# Reading an antibody interface on a helical domain

The binder covers a mostly helical surface of an HTH-like domain-containing protein from Thalassospira marina, where charged and polar side chains mix with hydrophobic ones. All structures and binding effects described here come from prediction rather than measurement.

Target: MNERDLVNVLNEMYEGAASGEAAVMVHLFGIKYANQIKAADTSPSRLAKLSNVPDSYGVEINKGVNLSKFVSVK

Starting antibody Fv: VH: EVHLVESGGGLVQPGRSLRLSCAASGFTFSVYEMHWVRQAPGKGLEWVSDINNNGGYIGYADSVKGRFTVSRDNAKNSLYLQMNSLRGEDTAIYYCAKLRTYPFPPPSSFFDVWGQGTTVTVSS VL: DIQMTQSPILLSASVGDRVTITCRASQSINHNLNWYQQRTNGSPRLLIYAASNLYSGVPSRFSGSGSGTDFTLTINSLQPDDEADYYCQQVDSNYGFTFGAGTRLEIK

A model of the two together, with the target as the first chain:
């Protein structure tokens, strides 16, 4: 799974978010894809920049990646 | 209602150029990777080109590299294919297609919406 | 580049028959294989994604199976509306998406 695939997934999760859940879906992206982000030679900051999410949401992706050590998505 | 509508096809001589357009409606165009696929008369589908949401990643089939240029204008909800140095082999119906990527591991990609196509005929 | 070999090229069958169409990839594509239907003078439409998932609105008589290099589309209880061309597509390439050459299904 490469950087381009990760951007496509991030965009679809962000676009599909219910009202008020945009940051939640970006956190879920970081949790679900933490390993793929590490393997793809990219970063939360770069993924946010390449996607339709606000650039500041690189922080939200990174929070999800950090949470992945402690939580999983149902 | 989701629609893709291609235009700009026609009859041209070899070595000439055409510019195809694809107008999108009914969805947030800037979210989705877009593709061009062509079909020569009586033949199968051939992938031609893709462009991601913001133009950061672009791909071409070997048969069109250096001659075709894909672009998009997200403000106009439009996808474009500039076709230069046209050859008889480029004669086809050209479709635009919307890539869907289901987000959960493993992610799945497919073309969920296709246009009706626009016909390009390259003939002396 | 990944090459997709589709067989048969032409298939003739009767209403009510069970038919299968196969697709082989030149290298493993895991489950990254889609099936499309194209009726005469129509645009392609998605039937199956990720090898075996039925797309919304597609009749349940269509099914897909396989992984890696070998994939099958099955149509159970063939209907007159199933007369069409069928294409497999791989989506695992970075810059290339590859279609099989197609199978024409004719109804006797």

Numbering is sequential along each chain. Binder residues are labelled heavy or light; all others belong to the target. Each candidate is built on, and compared with, the best design so far, the incumbent.

## 1. Heavy 56

With heavy glycine 56 to tyrosine, predicted affinity rises sharply over the starting design. Glycine makes no steady contact from this CDR-H2 position, whereas tyrosine packs against Leu50 and hydrogen-bonds to Arg46. Filling unused space probably explains much of the gain, though other contacts shift too. This candidate becomes the incumbent.

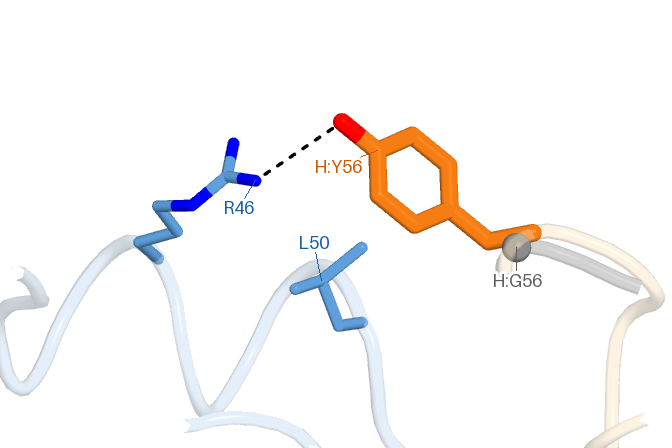
Heavy glycine 56 to tyrosine near Arg46 and Leu50, with the old side chain gray, the new one orange and target residues blue. In every panel, a dashed line is a polar contact in that particular model; only those that persist from model to model count as bonds in the text.

## 2. Heavy 32 and light 94

My read on heavy tyrosine 32 to glutamine with light asparagine 94 to leucine: a predicted loss in affinity. In CDR-H1, glutamine gives up the ring's packing on Glu12, and heavy Thr101 loses its backbone hydrogen bond to that residue. Light 94 only grazes Asn2 either way. The heavy swap is the likelier cause, but both are dropped.

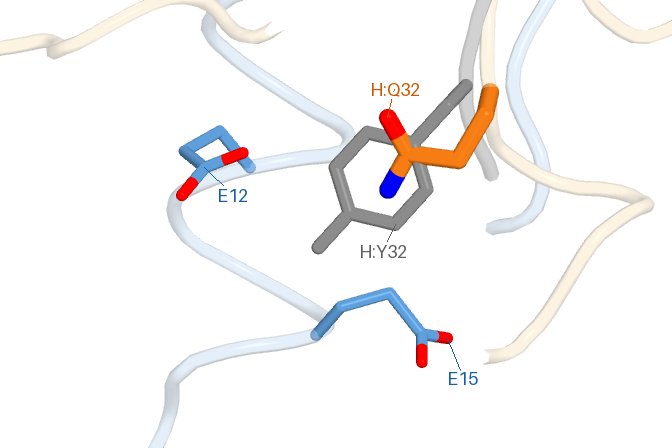
Heavy tyrosine 32 to glutamine, with Glu12 and Glu15.

## 3. Heavy 32 and 57

With heavy tyrosine 32 to lysine and heavy tyrosine 57 to aspartate in place, the binder is expected to bind far worse. Both form salt bridges, heavy Lys32 with Glu12 and heavy Asp57 with Arg4. However, heavy 57 loses its hydrogen bond to Glu3, and the bonds from heavy Tyr56 to Arg46 and heavy Thr101 to Glu12 disappear. New charge pairs need not repay what they displace. The incumbent stays.

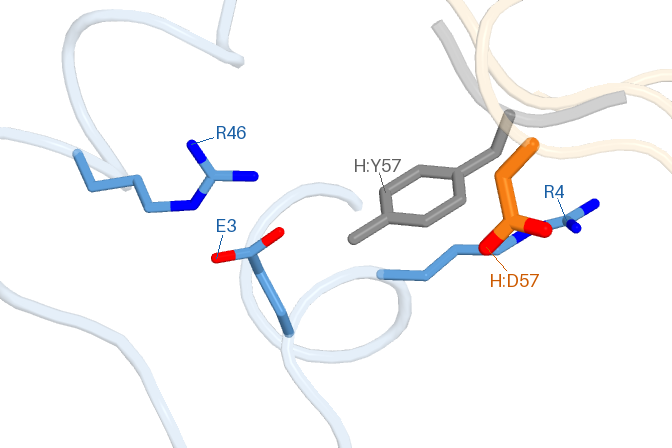
Heavy tyrosine 57 to aspartate, with Glu3, Arg4 and Arg46.

## 4. Heavy 33 and light 94

For heavy glutamate 33 to histidine with light asparagine 94 to isoleucine, predicted affinity falls steeply. Heavy Glu33 normally salt-bridges Arg4 and hydrogen-bonds to Asn8, while light Asn94 is marginal. The new complex cannot be modelled reliably, so blaming the lost acid is only an inference. Neither swap is kept.

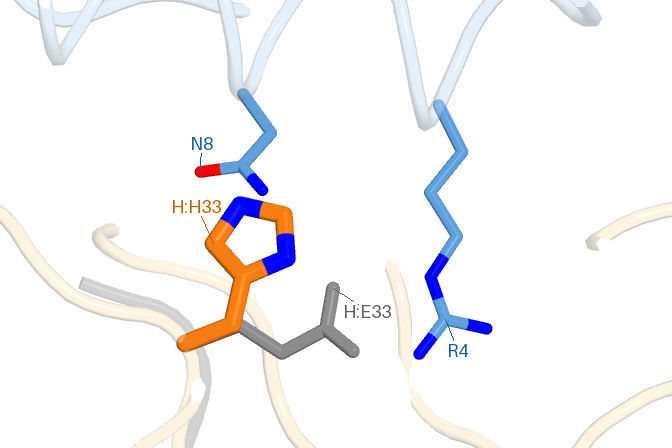
Heavy glutamate 33 to histidine, with Arg4 and Asn8.

## 5. Heavy 31 and 105

I read heavy valine 31 to alanine with heavy proline 105 to isoleucine as a predicted gain. Alanine keeps the packing on Asn11 and Glu15, adds Asn52, and hydrogen-bonds to Asn11 through its backbone, perhaps because a smaller residue sits closer. In CDR-H3, isoleucine packs on Lys32 and Tyr33, where the incumbent's proline has no steady contact. Either could be responsible, and both carry forward.

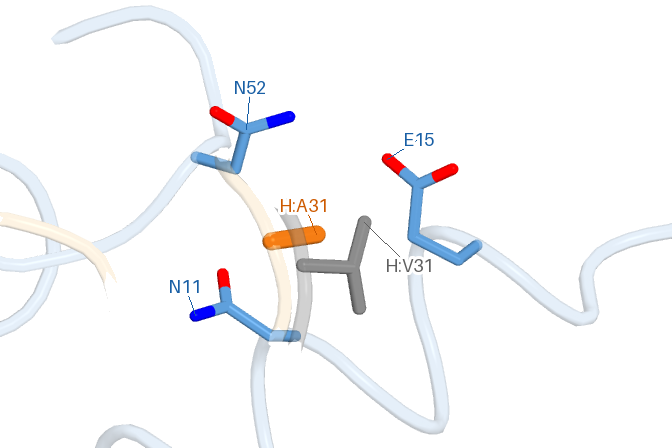
Heavy valine 31 to alanine, with Asn11, Glu15 and Asn52.

## 6. Heavy 101 and 103

Taking heavy threonine 101 to glutamine and heavy proline 103 to glutamine gives weaker modelled binding. Heavy 101 still packs on Asn8 and Val9, heavy 103 still packs on Met13, and their backbone hydrogen bonds survive. Only heavy Ala31's packing on Asn52 goes, so the contacts explain little. A more flexible CDR-H3 is one possible cost. The incumbent stays.

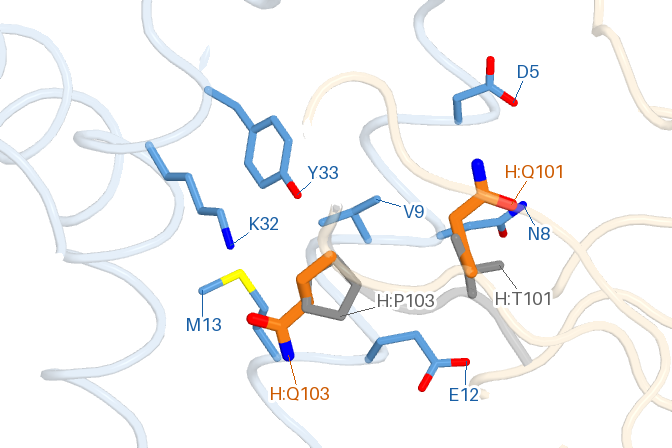
Heavy threonine 101 to glutamine and heavy proline 103 to glutamine, with Asn8, Val9, Glu12, Met13, Lys32 and Tyr33.

## 7. Heavy 56 and 101

For heavy tyrosine 56 to arginine with heavy threonine 101 to serine, computed affinity stays level. Arginine trades the hydrogen bond to Arg46 for a nearby like charge but still packs on Leu50, suggesting that this packing matters more. Serine loses Val9 while keeping Asn8 and the backbone bond to Glu12. Neither is adopted.

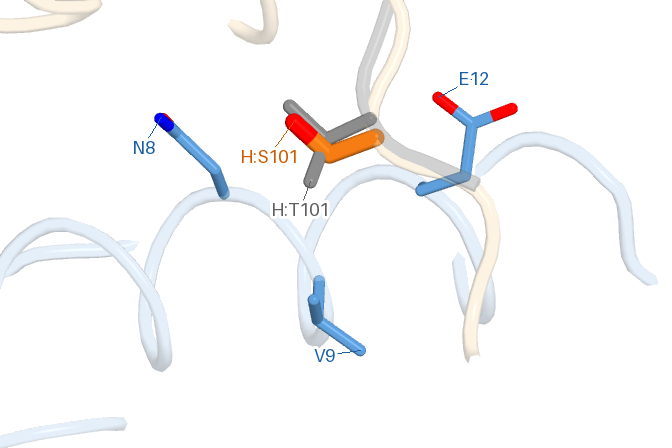
Heavy threonine 101 to serine, with Asn8, Val9 and Glu12.

## 8. Heavy 28 and 105

My reading of heavy threonine 28 to aspartate with heavy isoleucine 105 to proline is a predicted loss. Aspartate gains a hydrogen bond to Asn52 but replaces the one to Glu15 with like charges in close quarters. Proline loses the packing on Lys32, and neighbouring backbone bonds to Lys32 and Tyr33 go too. Either swap could hurt, and both are dropped.

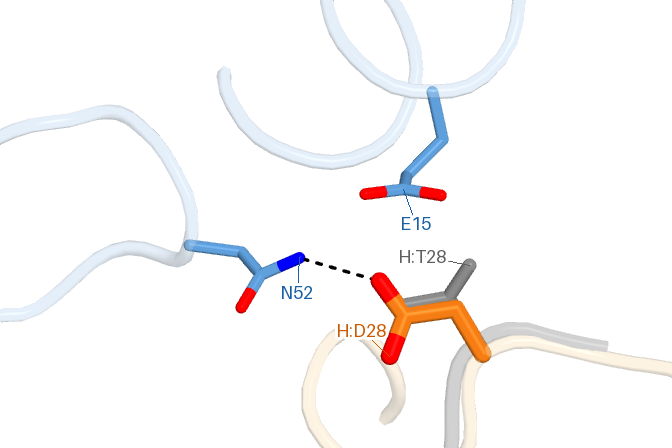
Heavy threonine 28 to aspartate, with Glu15 and Asn52.

## 9. Heavy 102

With heavy tyrosine 102 to histidine, expect about the same binding. Tyrosine merely brushes Glu12 and histidine makes no steady contact, so this CDR-H3 side chain seems to contribute little. The incumbent stays.

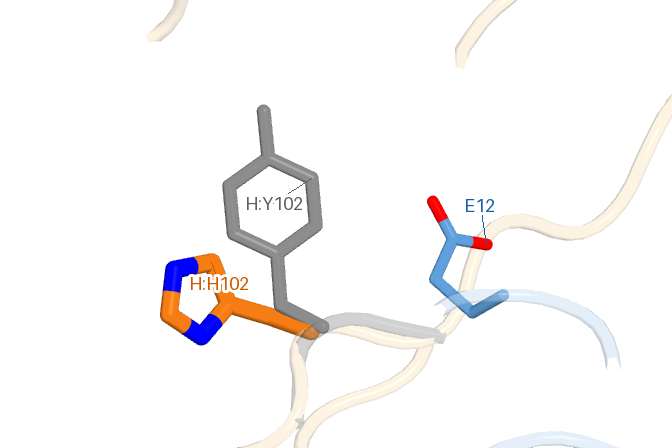
Heavy tyrosine 102 to histidine, with Glu12.

## 10. Heavy 32

For heavy tyrosine 32 to lysine alone, predicted affinity holds steady. Packing on Glu15, the ring's contact in this incumbent, is exchanged for a salt bridge with Glu12. That points to heavy Asp57 as the main problem in candidate 3, although the background has since changed. Tyrosine stays.

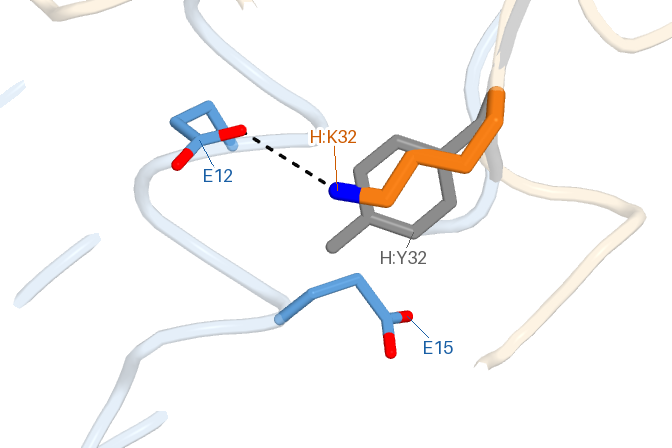
Heavy tyrosine 32 to lysine, with Glu12 and Glu15.

## 11. Heavy 57 and 100

I read heavy tyrosine 57 to histidine with heavy arginine 100 to asparagine as a large predicted loss. Histidine still packs on Arg4 but lacks the hydrogen bond to Glu3. Short, neutral asparagine loses arginine's salt bridge and packing with Glu12. A new hydrogen bond from heavy Tyr32 to Glu12 apparently cannot compensate. Both swaps are dropped.

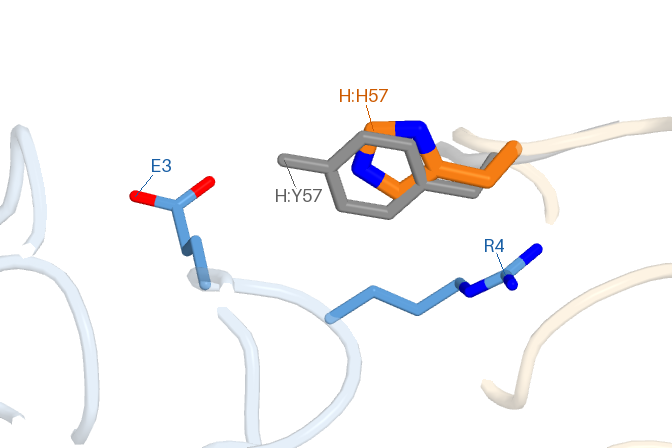
Heavy tyrosine 57 to histidine, with Glu3 and Arg4.

## 12. Heavy 54 and 104

With heavy asparagine 54 to isoleucine and heavy phenylalanine 104 to valine, modelled binding is about the same. Isoleucine packs on Leu50, while heavy 53 and 54 both lose hydrogen bonds to its backbone, possibly an even trade. Heavy 104 bonds to Tyr33 through its own backbone, which valine also supplies. The incumbent stays.

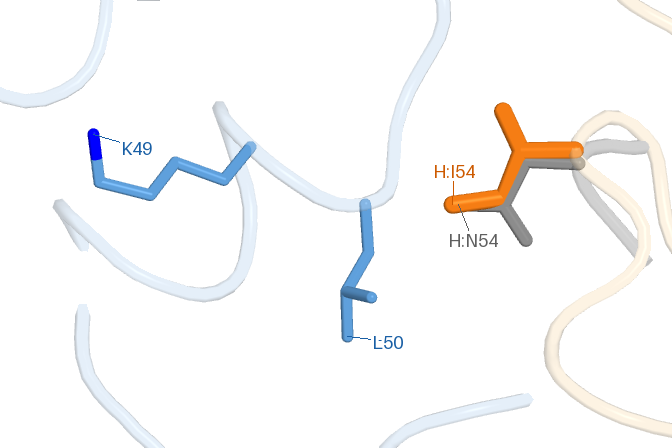
Heavy asparagine 54 to isoleucine, with Lys49 and Leu50.

## 13. Light 93

For light serine 93 to aspartate, computed affinity stays level. Serine in CDR-L3 hardly reaches Asp5, and aspartate puts a like charge nearby. Water may screen the repulsion at this edge of the interface. Serine stays.

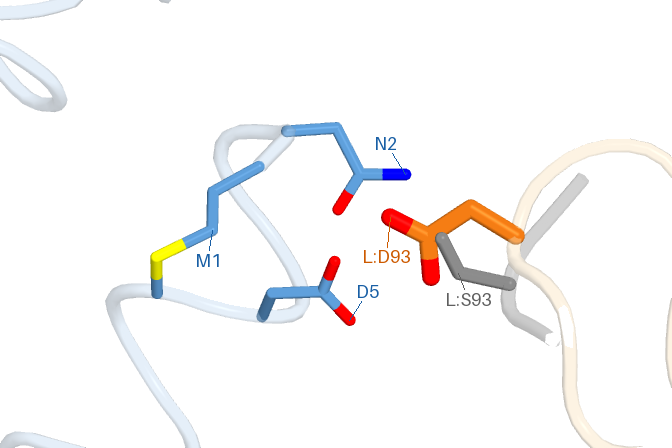
Light serine 93 to aspartate, with Met1, Asn2 and Asp5.

## 14. Heavy 50 and 102

My read on heavy aspartate 50 to valine with heavy tyrosine 102 to isoleucine: no real predicted difference. Valine forfeits a salt bridge with Arg4, and isoleucine makes no steady contact. The bridge seems dispensable, perhaps because heavy Glu33 still pairs with Arg4. Neither swap is kept.

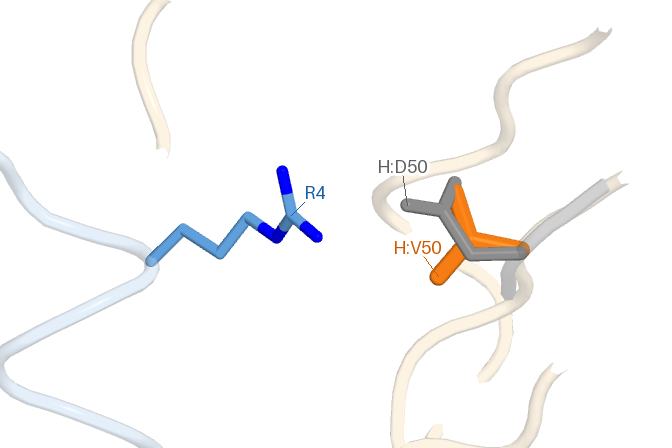
Heavy aspartate 50 to valine, with Arg4.

## 15. Heavy 32 and 100

With heavy tyrosine 32 to tryptophan and heavy arginine 100 to leucine, expect weaker binding. The larger ring packs on both Glu12 and Glu15, but leucine loses the salt bridge and scarcely reaches Glu12. Together with candidate 11, this implicates the arginine, though neither isolates it. The incumbent stays.

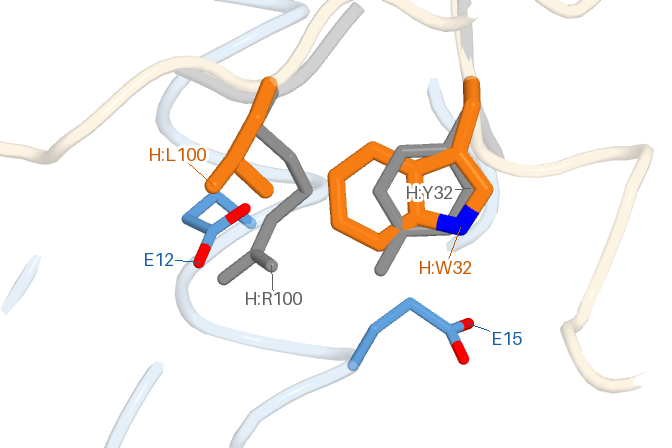
Heavy tyrosine 32 to tryptophan and heavy arginine 100 to leucine, with Glu12 and Glu15.

## 16. Heavy 109 and light 92

For heavy serine 109 to lysine with light aspartate 92 to valine, predicted affinity rises. Lysine reaches from CDR-H3 to salt-bridge Asp5, where serine has no steady contact, and heavy Ile105 gains packing on Gln36. Light 92 makes no steady contact in either form, although removing an acid could help indirectly. Both carry forward, with the credit unresolved.

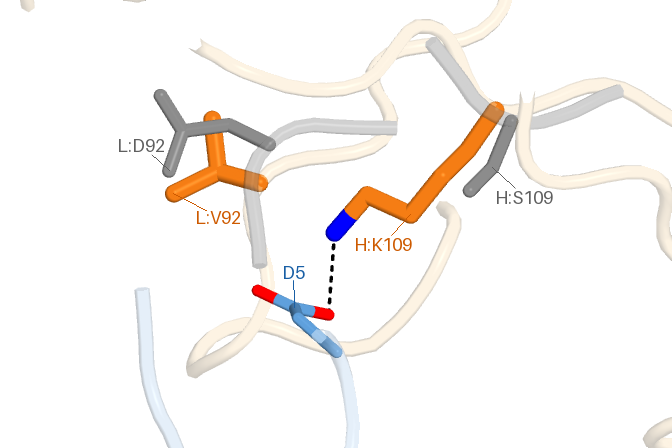
Heavy serine 109 to lysine and light aspartate 92 to valine, with Asp5.

## What the predictions favor

Candidate 16 is the best overall, with a confidently modelled interface and far better predicted binding than the start. It carries heavy Ala31, Tyr56, Ile105 and Lys109, plus light Val92.

Final design: VH: EVHLVESGGGLVQPGRSLRLSCAASGFTFSAYEMHWVRQAPGKGLEWVSDINNNGYYIGYADSVKGRFTVSRDNAKNSLYLQMNSLRGEDTAIYYCAKLRTYPFIPPSKFFDVWGQGTTVTVSS VL: DIQMTQSPILLSASVGDRVTITCRASQSINHNLNWYQQRTNGSPRLLIYAASNLYSGVPSRFSGSGSGTDFTLTINSLQPDDEADYYCQQVVSNYGFTFGAGTRLEIK

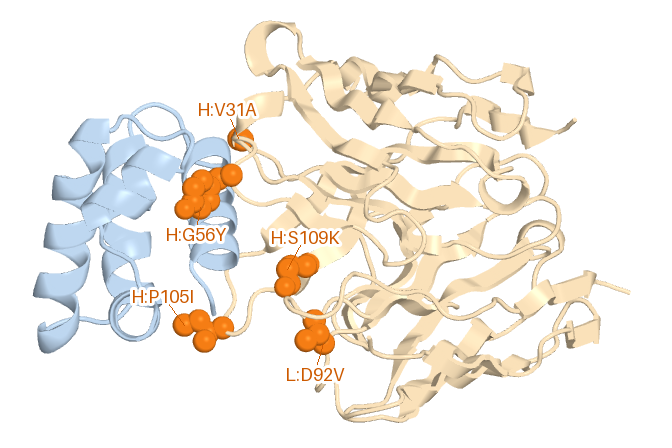
The final complex, with the target pale blue, the binder pale orange and side chains that differ from the start as orange spheres.

The heavy chain carries nearly the whole interface. The best-supported preference is a large side chain at heavy 56, covering Leu50. From paired swaps, the predictions also favor an acid at heavy 33 for Arg4, tyrosine at heavy 57 for Glu3 and Arg4, and long basic residues at heavy 100 and 109 for Glu12 and Asp5. Likewise they favor a small residue at heavy 31 beside Asn11 and a hydrophobic one at heavy 105 against Lys32 and Tyr33.

Heavy 50, 54, 102 and 104 and light 93 tolerate the swaps tried. The predictions argue against an acid at heavy 28 beside Glu15, glutamines at heavy 101 and 103 together, and salt bridges bought at the expense of existing hydrogen bonds.